# Designing a minibinder for a Leptospira CBS domain protein

The target was a CBS domain protein from Leptospira borgpetersenii.

Target sequence: MTAKDLMTSPVVFFLESEPISRVQDIFVQKRFRHVPVLDEKNTLCGIISDRDWMRWKLEHISETELGKTIGKIMKTRVLSVQIQAGIGEIVKVLFEERIGCLPVVNDSFQTIGIITRSDVLRAILRINEREFLA

Starting binder: SLLKEMKKLRKEIRDGIKKYFKVEKKYNKLMKKPMKKGFATDEELKELDELEEELQEILKEVYEKFDRLKEVEKEYKEANQ

Modelled complex:
């Protein structure tokens, strides 16, 4: 079982040049917990979570959001995996790095999918349920 | 026996996954109003952090049992060649 089998595609993402108000809009409209951030070449350059966003807003409550872009507030040390990455490596990264999602990239560092903890567990459940019924 | 251990692990895996989604639902309910308002208190963020840590721990526990199940299945298969 690999990242190809586990990932969700196509990926919802931000551009780093978008205004930070876009973060609020997406998290209100959609029940995402993480959204990858891409640069102008569509390469992975960051990630932002709902908790990171709410924490940023609390810490900057007296500051204007005008003129601020997603690239200024995103996490820039974003980990990713390639399409052939095995489930063991994926779970290890999710747990050890304490992250809830892991972008899947191709050889050009373009984001082609995303894997959440829920994606991993749904895949495990499907396998486990087949054996449970037997 | 190996069969008995496999059956126990499969039940524990299923129960752990059910617990994960129950905790995830609690997280989503807690985040809903603060996200709409555009503001969360320190107390709300602390509760969300605690739920997030619980989700991480459940993932680890379920995967460890899944990994162990694969080991036991391999042992059973080899013992019954």
């Amino acid at each position: 079982m690999t990242a190809k089998d586990l990932m969700t595609s196509p990926v919802v993402f931000f551009l780093e040049s978008e205004p930070i108000s876009r973060v609020q809009d997406i998290f209100v409209q959609k029940r995402f917990r993480h959204v990858p951030v891409l640069d102008e070449k569509n390469t992975l350059c960051g990630i932002i979570s709902d908790r990171d966003w709410m924490r940023w807003k609390l810490e900057h409550i007296s500051e204007t959001e005008l003129g601020k872009t997603i690239g200024k507030i995103m996490k820039t040390r974003v980990l990713s995996v390639q399409i052939q990455a095995g489930i063991g490596e994926i779970v290890k990264v999710l747990f050890e790095e304490r992250i809830g999602c892991l972008p899947v990239v191709n050889d050009s560092f373009q984001t082609i999918g995303i894997i959440t903890r829920s994606d991993v567990l749904r895949a495990i459940l499907r396998i486990n349920e087949r054996e449970f019924l037997a | 026996s190996l069969l008995k251990e496999m059956k126990k692990l499969r039940k524990e895996i299923r129960d752990g996954i059910k617990k994960y989604f129950k905790v995830e639902k609690k997280y989503n309910k807690l985040m809903k109003k603060p996200m709409k308002k555009g503001f969360a208190t320190d107390e709300e963020l602390k509760e969300l952090d605690e739920l997030e840590e619980e989700l991480q721990e459940i993932l680890k526990e379920v995967y460890e049992k899944f990994d162990r199940l694969k080991e036991v299945e391999k042992e059973y298969k080899e013992a019954n060649q």

All structures and binding changes here were computed, with nothing measured in the lab.

## The target's arginine cluster and nearby residues

I13->W/Y27->N/E52->Q/L59->V was strongly disfavored by the calculation. Binder position 52 traded salt bridges to target R51 and R117 for hydrogen bonds, while the smaller N27 and V59 gave up packing on target D50 and L121, respectively. These losses probably outweighed W13's wider reach.

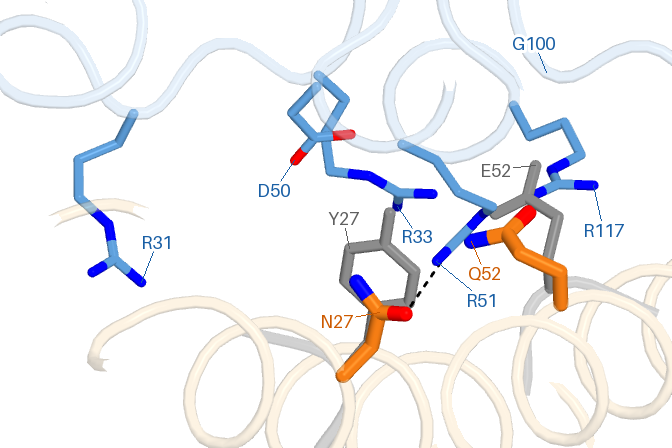
E52->Q and Y27->N near target R33, R51 and R117, with old side chains gray, new ones orange and target residues blue. Throughout, dashed lines are the polar contacts of just the one model drawn; the description keeps to bonds found in a majority of the models.

With N28->Y/G38->F/E52->D, computed binding went down sharply. The binder's D52 kept its salt bridges and added one to target R33. The bulkier Y28 and F38 may have been responsible, since binder M31 lost its packing on target R51 and M54.

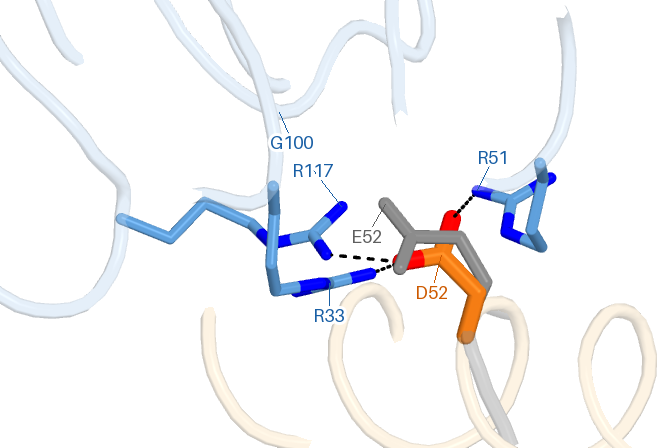
E52->D beside target R33, R51 and R117.

Y20->T/F21->E/Y63->N was predicted to weaken binding. Three aromatic rings became polar side chains: binder position 20 left target R117, 21 left S118 and R122, and 63 left I87 and G88. Less buried surface was a plausible cause.

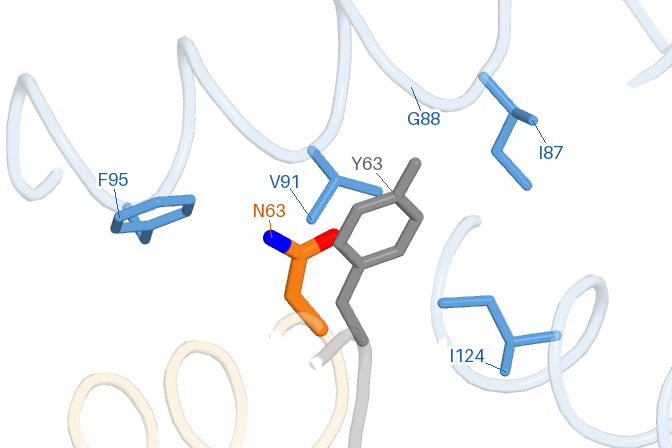
Y63->N near target I87, G88, V91 and F95.

Predicted affinity was much lower for E24->K/L45->V/L55->V/L69->M. The binder's E24 had paired with target R33, whereas K24 put a positive charge beside it, although it reached target D50. The binder adopted a different pose, with V45 away from target M54, R55 and L58.

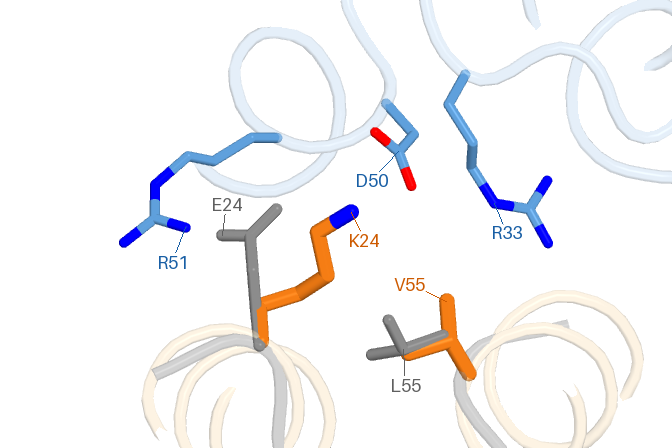
E24->K and L55->V near target R33, D50 and R51, with the old binder laid onto the new pose.

I13->Y/Y27->Q/M31->Y came out behind in the prediction. Binder Y27 and M31 had both covered target D50 and R51. In a different pose, Q27 only hydrogen-bonded to target R33 and Y31 lay against R117 and L121, suggesting that the original fit had been disrupted.

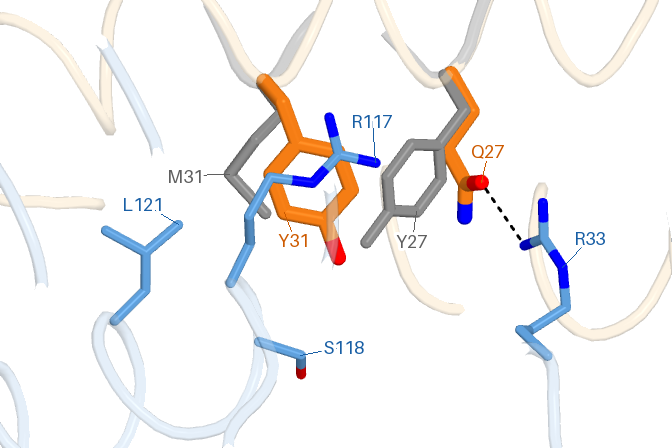
M31->Y and Y27->Q near target R33, R117 and L121, with the old binder laid onto the new pose.

Y27->K/N28->D/M31->V was predicted to weaken binding greatly. No reliable placement emerged, so the new contacts were unknown. The swaps removed the same two covering side chains and may have brought a lysine near the target's arginines.

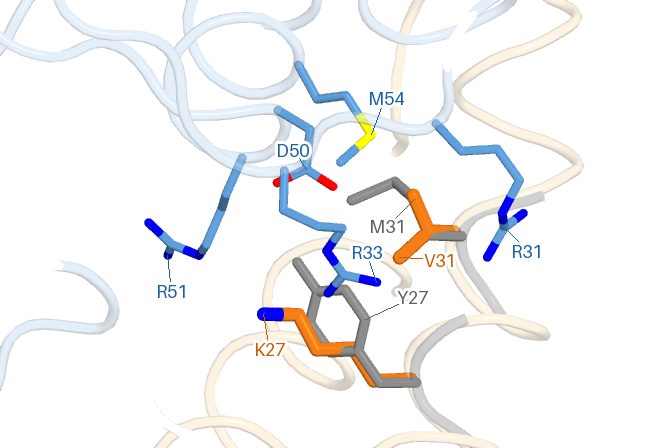
Y27->K and M31->V near target R33, D50, R51 and M54.

The calculation also heavily disfavored I17->F/Y27->I/E52->R/Y63->L. The binder's position was again uncertain. Charge repulsion was one possible cause, because an arginine replaced the acid that had paired with target R51 and R117.

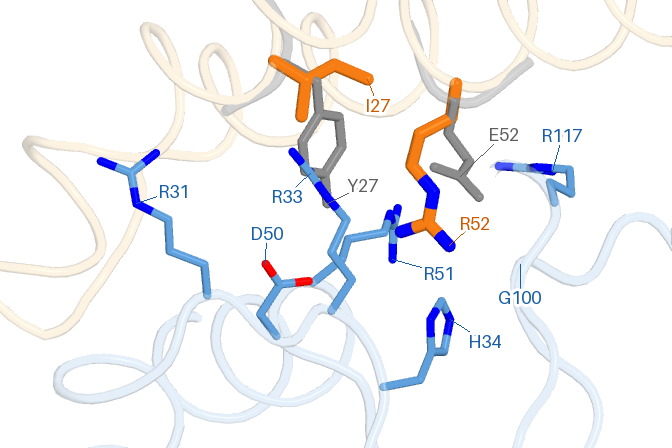
E52->R and Y27->I near target R33, R51 and R117.

## The target's C-terminal helix and the binder's second helix

R10->L/R14->L/L45->K/E52->P fell far behind in the prediction. The new binder leucines found target F132 and L125, but the pose shifted, K45 made no lasting contact, and P52 could form no salt bridges. Proline may also have strained the binder's second helix.

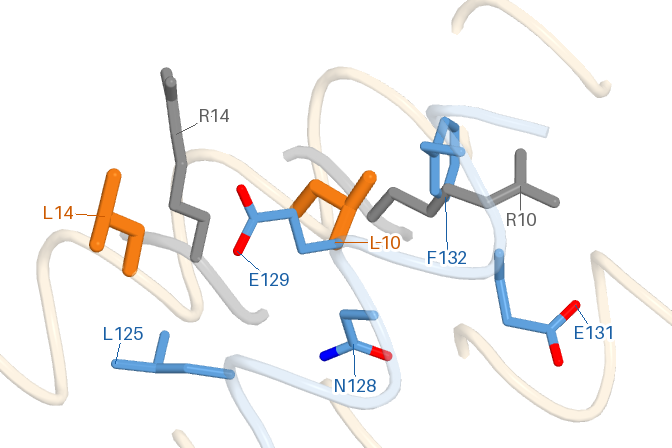
R10->L and R14->L near target L125, N128, E129 and F132.

Computed binding went down with R14->H/I17->T/L55->D. Binder I17 had nestled against target L121, I124 and L125, but the smaller, polar T17 reached only L125. A new salt bridge from binder D55 to target R117 apparently did not compensate.

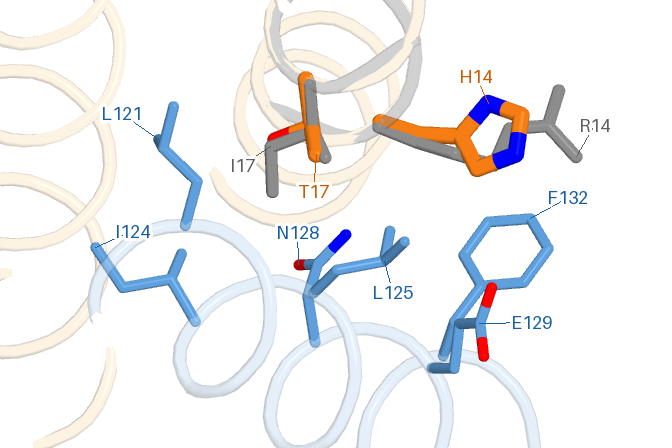
I17->T and R14->H near target L121, I124, L125 and E129.

For E24->Q/E53->R/F66->V, predicted affinity was lower. Binder positions 24 and 53 lost their salt bridges to target R33 and R98, and position 66 left target I124 and I127. The whole pose changed, making the swaps hard to judge separately.

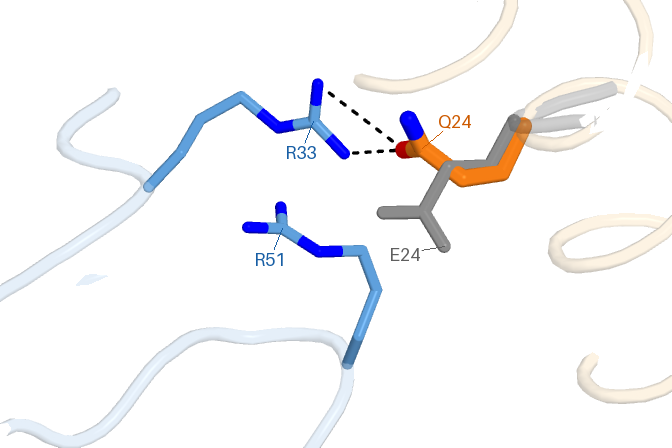
E24->Q near target R33 and R51, with the old binder laid onto the new pose.

R14->K/L48->K/L55->R was predicted to weaken binding severely. No dependable complex was obtained. Binder L48 had rested on target R51 and L55 had grazed R33 and R117, so positive charges there may have been repelled.

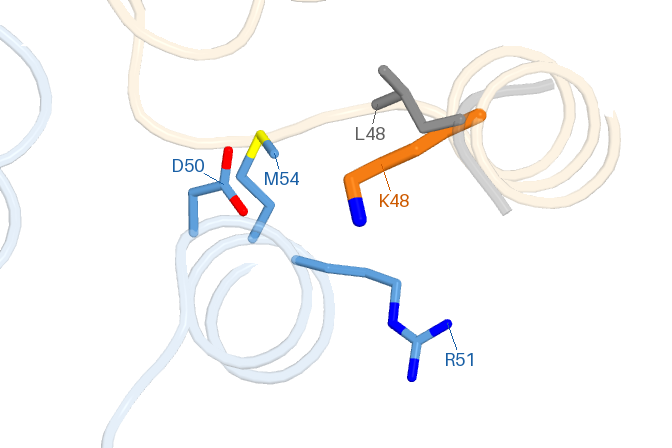
L48->K near target D50, R51 and M54.

## The flanks of the arginine cluster

Y20->F/M35->L/Q56->N was favored by the calculation. Binder F20 lost the hydrogen bond to target R117 but added packing on S118. L35 kept target F27 and M54 while leaving V28, D50 and W53. The shorter N56 hydrogen-bonded to target R117 and the F95 backbone, in place of the L94 and I99 backbone. No swap could be credited alone, but together they were carried forward as the best design so far.

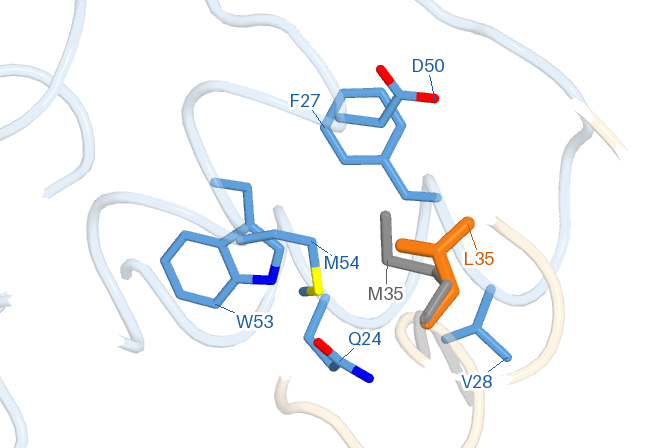
M35->L near target Q24, F27, V28, W53 and M54.

Against that design, R14->K/Y27->K/E53->A came out behind in the prediction. Binder positions 14 and 53 lost salt bridges to target E129 and R98. K27 gave up tyrosine's packing and sat near target R117, again suggesting that positive charge suited this region poorly.

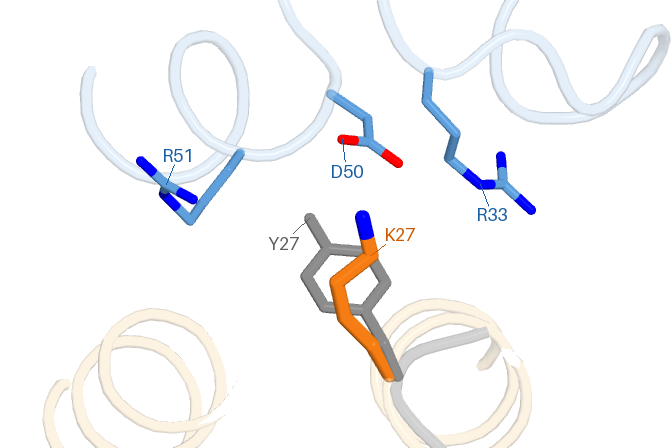
Y27->K near target R33, D50 and R51.

F21->Q/E53->D/N56->D left computed binding about the same, and was not kept. Binder Q21 lost the ring's packing and D53 scarcely reached target R98. Salt bridges from binder D56 to target R98 and R117 may have offset those losses.

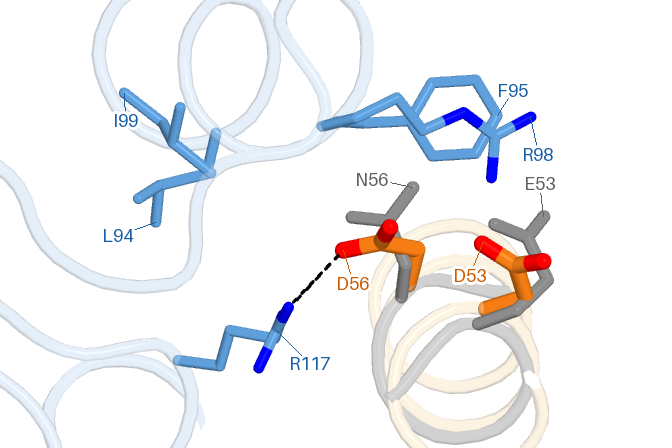
N56->D and E53->D near target F95, R98 and R117.

## Nonpolar patches along the interface

Predicted affinity hardly moved with I13->N/I17->M/P34->K/E73->D, so the best design so far stood. Binder N13 loosened its contact with target N128, but M17 still covered target L121 and L125. A sizeable nonpolar side chain seemed adequate there.

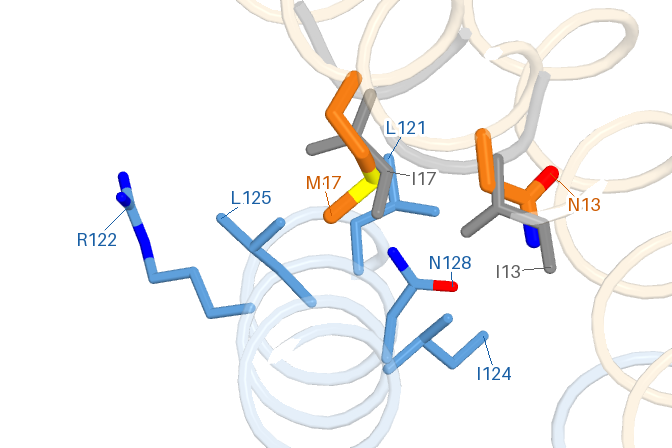
I17->M and I13->N near target L121, I124, L125 and N128.

F21->M/D49->N/K60->R came out level in the prediction and was set aside. Binder N49 replaced salt bridges to target R51 and R55 with a hydrogen bond to R51, M21 made little contact, and R60 still lay on target F95. Neither binder F21 nor the charge at 49 appeared essential.

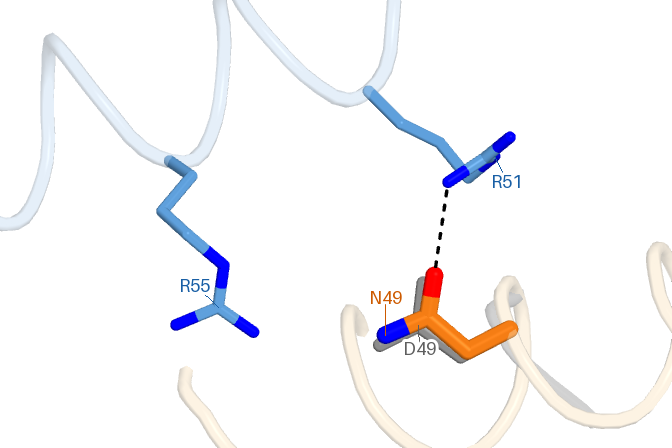
D49->N beside target R51 and R55.

Y27->L/L35->V/E52->D/E73->Q made little difference to computed binding and was not adopted. Binder L27 had no persistent contact, so tyrosine was dispensable in this combination. V35 stayed on target F27, D52 still paired with R51 and R117, and Q73 removed a like charge near E131, perhaps balancing the loss.

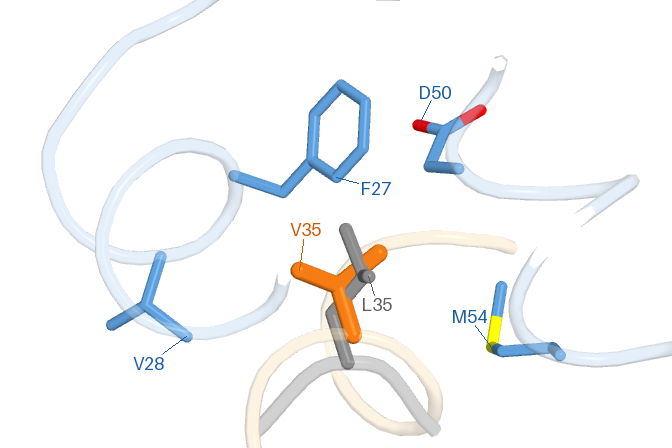
L35->V near target F27, V28 and M54.

E24->L/F39->I/E52->D/L59->F was predicted to strengthen binding, and was kept. Binder L24 exchanged a salt bridge to target R33 for packing, while D52 preserved the bridges to R33, R51 and R117. I39 rested on target K57, L58 and I61, where phenylalanine had only brushed M54. F59 brought a larger side chain to the same patch around target V91, L94, V120 and L121. Fuller nonpolar packing was a plausible explanation, though no swap was isolated.

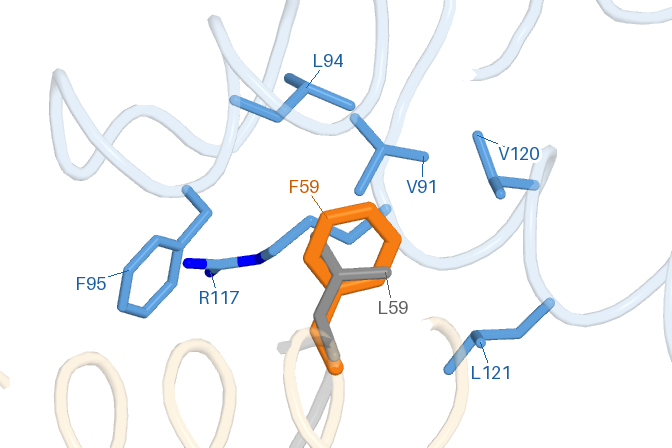
L59->F against target V91, L94, R117, V120 and L121.

## What this target wants

The best design overall carried Y20->F/E24->L/M35->L/F39->I/E52->D/Q56->N/L59->F. Its predicted binding was far stronger than the starting binder's, and its interface was modelled with confidence.

Final binder: SLLKEMKKLRKEIRDGIKKFFKVLKKYNKLMKKPLKKGIATDEELKELDELDEELNEIFKEVYEKFDRLKEVEKEYKEANQ

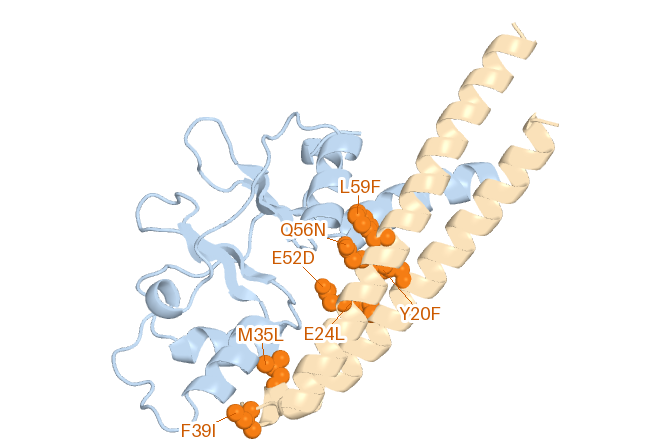
The final complex, with the target pale blue, the binder pale orange and side chains that differ from the start as orange spheres.

The predictions favored an acid at binder position 52, facing target R33, R51 and R117, with another at 53 or 56 to reach R98. Asparagine at 56 offered hydrogen bonds instead, and position 24 did not need its charge.

Around that charged center, they favored nonpolar packing. Binder I17 or M17, F20, F59, Y63 and F66 covered the target surface formed by I87, V91, L94 and the helix bearing L121 and I124. Binder M31, L35, I39 and L45 covered the patch around target F27, M54 and L58. Tyrosine at 27 was a good default, although not indispensable.

Since swaps always came in groups, the warnings remained inferences. The calculation disfavored variants with positive charge at binder positions 24, 27, 48, 52 or 55, proline in the second helix, added bulk at 28 and 38 together, or smaller side chains at 17, 20, 45, 59, 63 or 66.